Scientist: A single asparagine stands out on this target, a polar residue on a helical surface made mostly of alanines and isoleucines. The protein is a DUF3077 domain-containing protein from Pseudomonas, and the binder is a nanobody. What does this surface ask of a side chain? Here are the sequences, numbered sequentially along each chain rather than by an antibody scheme.

Target: MDDQASTVADTLELLHLKQVAIRAALEELSLWVSHRGSVHIHENVMAALAILDIHAEAISSGLERLRA

Starting nanobody: QVQLVESGGGLVQAGGSLRLSCAASGYTSNIVLYGWFRQAPGKEREGVAAMEVADGETLYADSVKGRFTISRDKGKNTVYLQMDSLKPEDTATYYCAARALEPDGSYEFHWGQGTQVTVSS

Colleague: Every structure and every binding effect here is computed; nothing has been measured. In the starting model, the asparagine is target Asn44. The binder's third variable loop, CDR3, reaches it twice: the Glu108 side chain hydrogen-bonds to target His40 and Asn44, and the Phe109 backbone hydrogen-bonds to Asn44 while its ring packs against target Ala47 and Ala48. In CDR2, Leu59 packs against target Ile54 and His55. The framework adds Phe37 on Ala50 and Ile51, Trp111 on Ala47, and Asp62, whose backbone hydrogen-bonds to target Glu57 although the two acidic side chains sit close together. This is the first current lead.

Scientist: Start in CDR2, with Leu59Arg. What happens?

Colleague: This design is predicted to bind far worse, so the current lead stays. Leu59 had been packing on target Ile54 and His55; with Arg59 the model finds no placement it trusts. A likely reason is that a charged chain is a poor replacement for a greasy one beside an isoleucine.

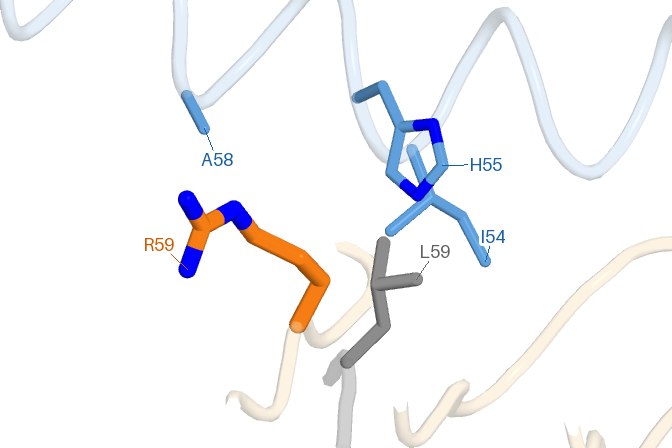
Leu59Arg, with the old side chain in gray, the new one in orange and target Ile54, His55 and Ala58 in blue. Throughout, dashed lines are the polar contacts of just the one model drawn; only those that persist from model to model count as bonds in the text.

Scientist: Now CDR3, and a larger aromatic: Phe109Trp.

Colleague: Predicted binding is far weaker, and Phe109 is kept. Its ring rested on target Ala47 and Ala48, with its backbone bonded to Asn44. No dependable pose emerges for Trp109, perhaps because the bigger ring system is too bulky for the space phenylalanine fills.

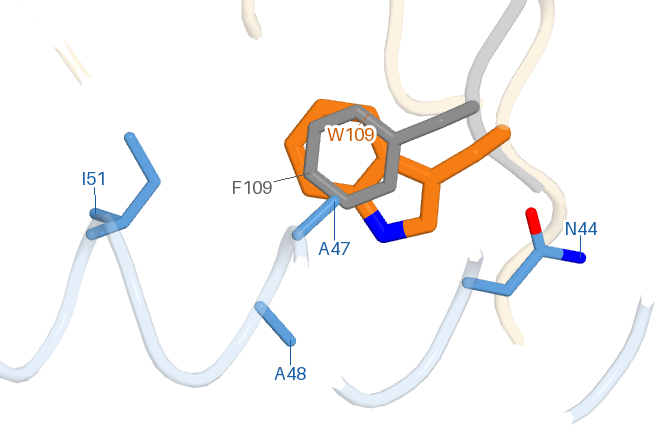
Phe109Trp, shown with target Asn44, Ala47, Ala48 and Ile51.

Scientist: The next design changes two CDR3 residues at once, Arg99Asn and Tyr107Thr.

Colleague: A large predicted loss, and neither swap is carried forward. In the lead, Arg99 only grazes target Ala48 and Tyr107 only grazes Asn44. Contacts that light don't explain so big a drop, and the pair can't be separated. The model is unsure where the new residues go.

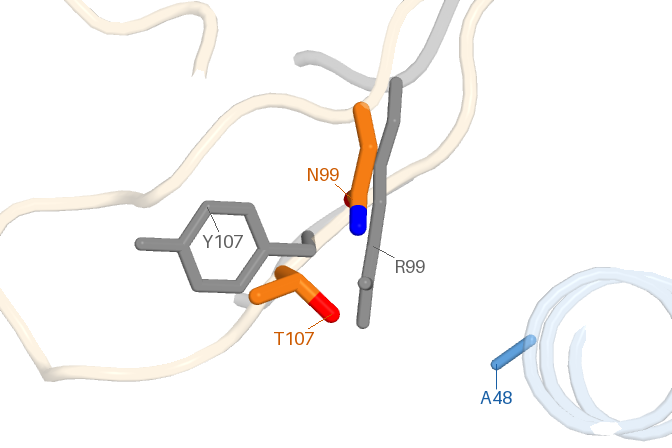
Arg99Asn and Tyr107Thr, shown with target Ala48.

Scientist: Back to position 109, where Phe109Tyr adds just a hydroxyl group to the ring.

Colleague: Predicted affinity is far lower, so the current lead still has Phe109. Even this close relative loses the confident placement on Ala47 and Ala48. The added polar group may sit badly against alanines, which offer it no side-chain partner.

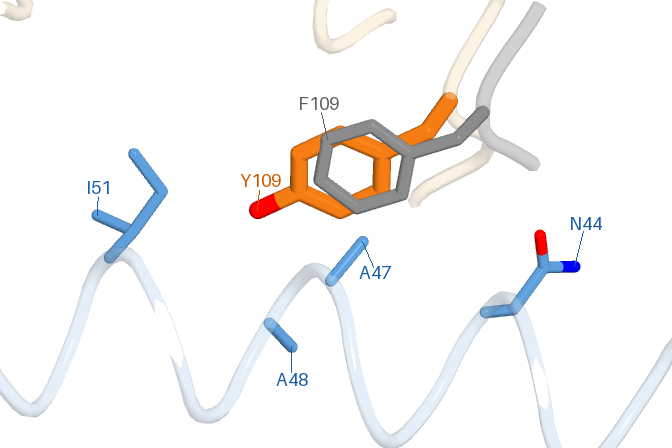
Phe109Tyr, shown with target Asn44, Ala47, Ala48 and Ile51.

Scientist: What about Leu59Arg together with Glu108Asp, which keeps the acid but shortens it?

Colleague: The pair is predicted to bind far worse, and the lead is unchanged. Leu59's packing on Ile54 and His55 and Glu108's hydrogen bonds to His40 and Asn44 both give way to poses the model doesn't trust. Arg59 fared just as badly by itself, so this design says little about Asp108.

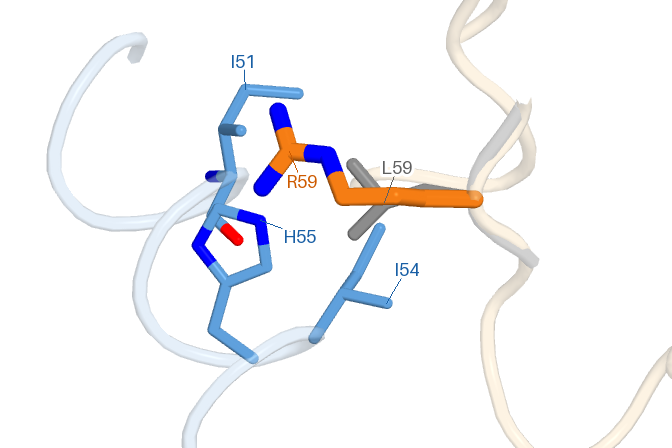
Leu59Arg laid onto the earlier design's pose, shown with target Ile51, Ile54 and His55.

Scientist: CDR2 also holds Ala50, which barely reaches target Ile51. The swap is Ala50Pro.

Colleague: It is predicted to bind better, and it becomes the current lead. Pro50 packs on target Ile51 and Ile54, and Phe109 now packs on Asn44 as well. Proline is larger than alanine and still nonpolar, which plausibly suits two isoleucines. Since this swap was made alone, the predicted gain belongs to it.

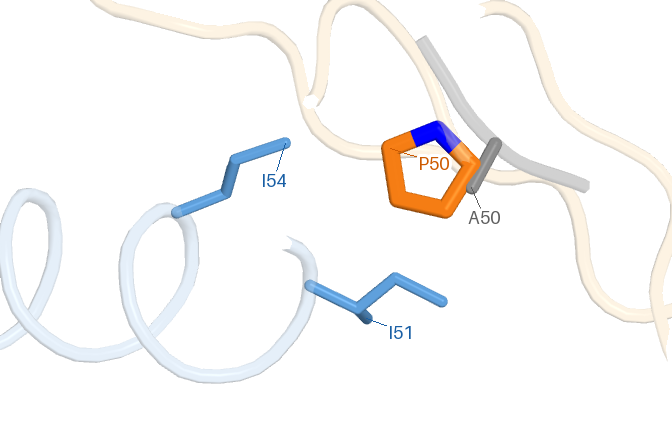
Ala50Pro, shown with target Ile51 and Ile54.

Scientist: On that lead, try two neutral polar side chains, Leu59Gln and Glu108Asn.

Colleague: Predicted binding drops sharply, and both swaps are left behind. Leu59 packs on target His55 in this lead, and Glu108 holds His40 and Asn44; neither replacement gets a reliable pose. Gln59 is polar without being charged, so polarity itself may be unwelcome there, though Asn108 could share the blame.

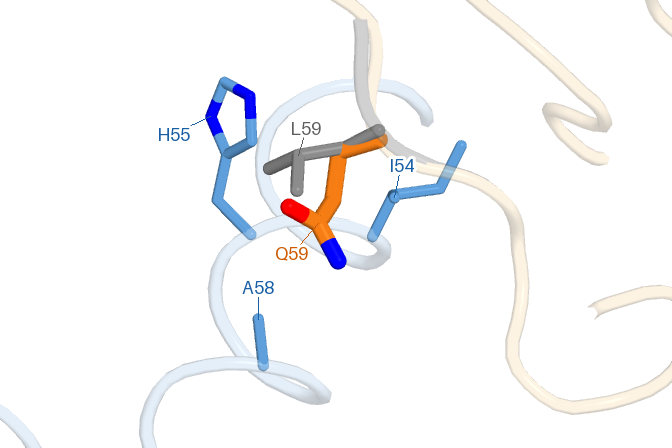
Leu59Gln, shown with target Ile54, His55 and Ala58.

Scientist: Then Glu108Leu with Phe109Tyr, which makes one position greasier and the other more polar.

Colleague: This one is predicted to bind far worse, leaving the lead in place. Here the contacts can be read. Leu108 has lost both hydrogen bonds and just brushes Asn44, as expected of a side chain that cannot hydrogen-bond. Tyr109 keeps its backbone bond to Asn44 and its packing on Asn44, Ala47 and Ile51, but no longer packs on Ala48. The two effects can't be divided.

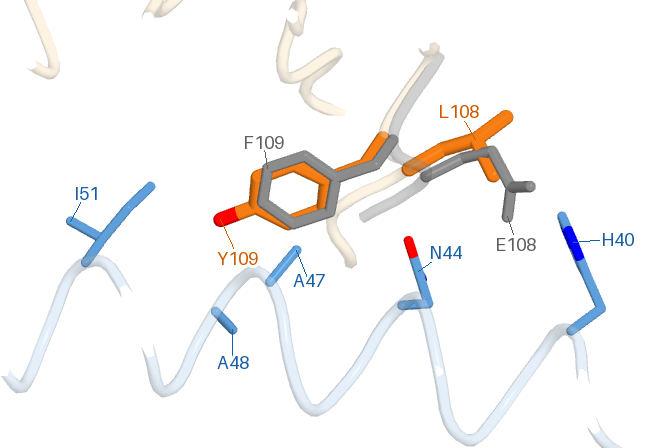
Glu108Leu and Phe109Tyr, shown with target His40, Asn44, Ala47, Ala48 and Ile51.

Scientist: Next, Pro50Leu and Phe109Val, both still nonpolar.

Colleague: Again a large predicted loss; Pro50 and Phe109 remain. Pro50 was packing on Ile51 and Ile54, and Phe109 on Asn44, Ala47, Ala48 and Ile51. Neither newcomer is placed with confidence. Valine is smaller and has no aromatic ring, so it may cover less of the helix, but Leu50 was changed at the same time.

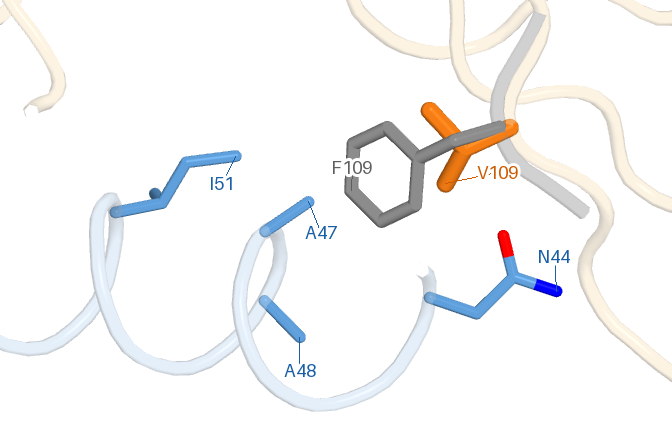
Phe109Val laid onto the earlier design's pose, shown with target Asn44, Ala47, Ala48 and Ile51.

Scientist: Arg99Lys and Glu108Tyr come together in the next design.

Colleague: Predicted affinity is lower, a plain drop rather than a large one, and the lead holds. Tyr108 loses the hydrogen bonds to His40 and Asn44 and touches both only lightly. Lys99 gives up Arg99's slight contact with Ala48. The lost hydrogen bonds are the likelier cause, but the swaps weren't tested apart.

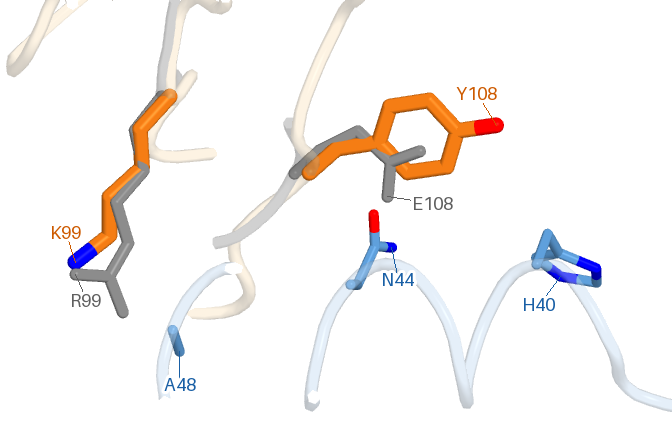
Arg99Lys and Glu108Tyr, shown with target His40, Asn44 and Ala48.

Scientist: Pro50Ala restores the starting residue in CDR2, this time alongside Glu57Phe on the binder.

Colleague: The design is predicted to bind worse, so Pro50 stays. Ala50 slips back to a faint touch on Ile51, and the small side chain probably offers too little surface. Binder residue 57 has no steady target contact either way. In CDR3, Tyr107's backbone gains a hydrogen bond to Asn44, while Glu108 loses its own to that residue and Phe109 stops packing there. The result agrees with the earlier proline swap, without ruling out a cost from Phe57.

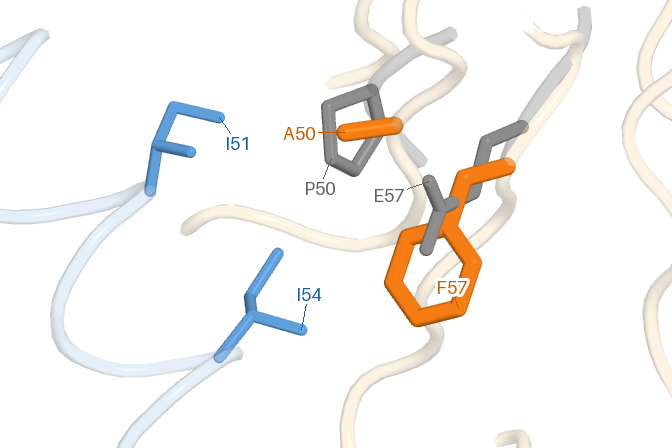
Pro50Ala and Glu57Phe, shown with target Ile51 and Ile54.

Scientist: What of Glu108Gln with Phe109Tyr? Glutamine is close to glutamate in size but has no charge.

Colleague: Far weaker predicted binding, and no change of lead. Glu108's bonds to His40 and Asn44 and Phe109's packing are replaced by uncertain poses. Tyr109 alone already cost a great deal in the starting design, so Gln108 can't be judged from this.

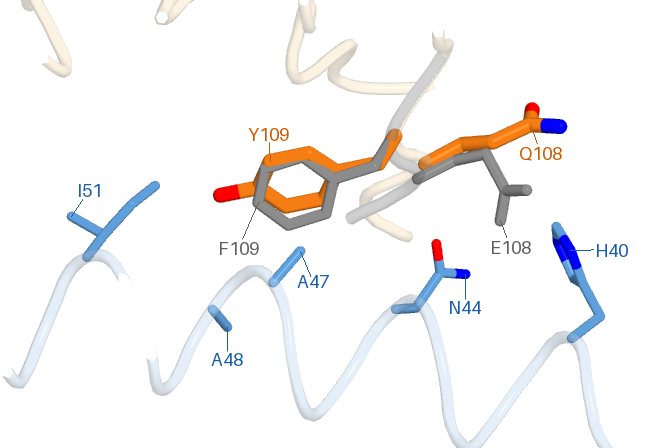
Glu108Gln and Phe109Tyr laid onto the earlier design's pose, shown with target His40, Asn44, Ala47, Ala48 and Ile51.

Scientist: Leu59Ser and Phe109Ile is another pair.

Colleague: It is predicted to bind far worse, and both original residues are retained. Ser59 is small and polar where Leu59 packed on His55; Ile109 is greasy but not aromatic. Neither settles into a trusted position, and either could account for the loss.

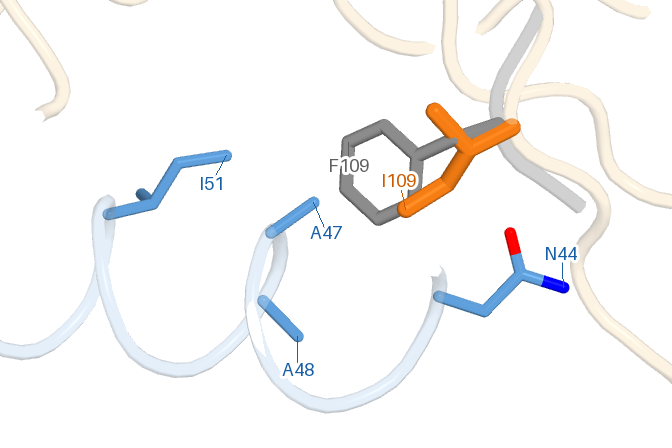
Phe109Ile laid onto the earlier design's pose, shown with target Asn44, Ala47, Ala48 and Ile51.

Scientist: And Tyr107Met with Phe109Leu?

Colleague: Predicted affinity falls a long way, so the lead stands. Tyr107 merely skimmed Asn44, whereas Phe109 packed on Asn44, Ala47, Ala48 and Ile51. That makes Leu109, which lacks the aromatic ring, the likelier problem, though Met107 isn't cleared.

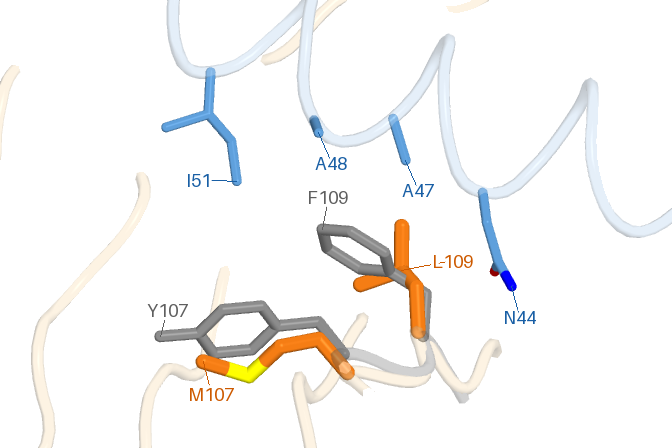
Tyr107Met and Phe109Leu laid onto the earlier design's pose, shown with target Asn44, Ala47, Ala48 and Ile51.

Scientist: Now a swap in CDR1, Leu33Gln, joined by Ser106Trp in CDR3.

Colleague: Together they are predicted to bind better, and this design is the new current lead. The contacts shift both ways. Gln33 only skims Ile51, where Leu33 had packed, and Glu108 loses its hydrogen bond to Asn44 but keeps His40. In return, Trp106 packs on Asn44, which Ser106 didn't reach, and Tyr107's backbone bonds to it. The large aromatic surface may be what helps, but the swaps weren't separated.

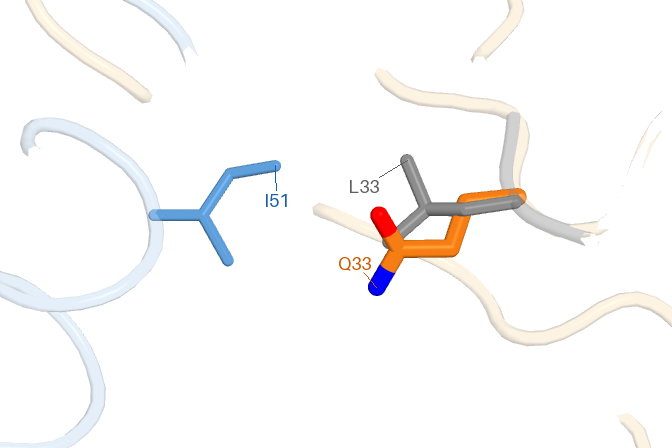
Leu33Gln, shown with target Ile51.

Scientist: From there, Ile31Thr in CDR1 and Tyr107Thr in CDR3.

Colleague: A further predicted gain, so both carry forward into the current lead. The contacts don't explain it: residue 31 has no steady target contact before or after, and residue 107 keeps its backbone bond to Asn44. That bond doesn't rely on the tyrosine side chain, which may be why threonine is tolerated. Thr107 was also in the failed pair with Asn99, but on a different background, so that loss can't be pinned on it.

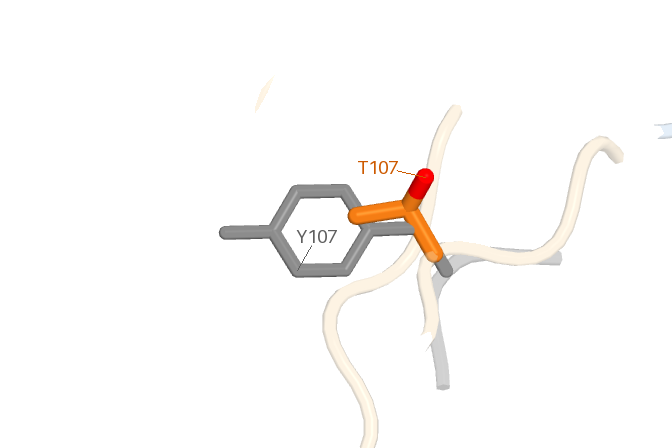
Tyr107Thr, with no target residue close enough to be drawn.

Scientist: And Thr107Ser with Phe109Trp?

Colleague: The prediction is far weaker binding, and neither swap is adopted. Phe109 had its backbone bond to Asn44 and packed on Ala47, Ala48 and Ile51; the model can't place Trp109 or Ser107 securely. Trp109 was just as costly alone in the starting design, so its bulk is the likelier trouble.

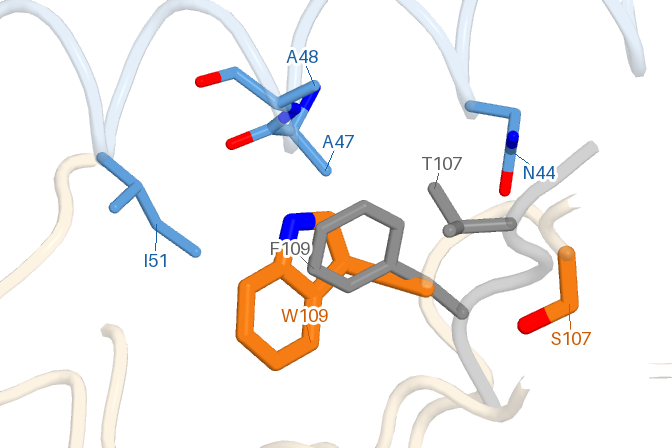
Thr107Ser and Phe109Trp laid onto the earlier design's pose, shown with target Asn44, Ala47, Ala48 and Ile51.

Scientist: Which design leads overall, and what does it carry?

Colleague: The one with Ala50Pro, Leu33Gln, Ser106Trp, Ile31Thr and Tyr107Thr. It is predicted to bind far better than the starting nanobody, with a confidently modelled interface.

Final nanobody: QVQLVESGGGLVQAGGSLRLSCAASGYTSNTVQYGWFRQAPGKEREGVAPMEVADGETLYADSVKGRFTISRDKGKNTVYLQMDSLKPEDTATYYCAARALEPDGWTEFHWGQGTQVTVSS

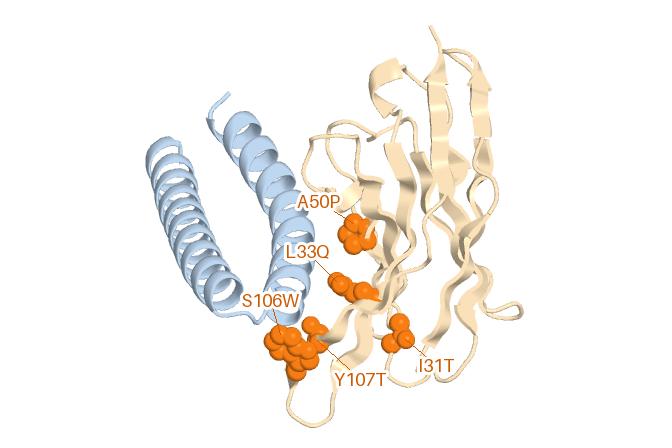
The whole final complex, with the target in pale blue, the binder in pale orange and the side chains that differ from the start as orange spheres.

Scientist: So what does this target want from a binder?

Colleague: The predictions favor a greasy, well-fitted surface with a few polar anchors. Position 109 wants phenylalanine: tryptophan and tyrosine each failed alone, and valine, isoleucine and leucine failed in pairs. Position 59 wants leucine near Ile54 and His55. Arginine failed there alone, and glutamine and serine failed in company, so avoid polar or charged chains. Position 50 favors proline against Ile51 and Ile54; alanine is weaker, and leucine was tried only beside Val109.

At 108, keep glutamate for its hydrogen bond to His40. Every replacement came with another swap, so that advice is less certain. Tryptophan at 106 looks useful against Asn44, though it arrived with Gln33. At 107 the backbone bond to Asn44 seems to matter more than the side chain. Phe37, Trp111 and Asp62 also make contacts but were never varied, and Asp62's closeness to the target's Glu57 remains an open question.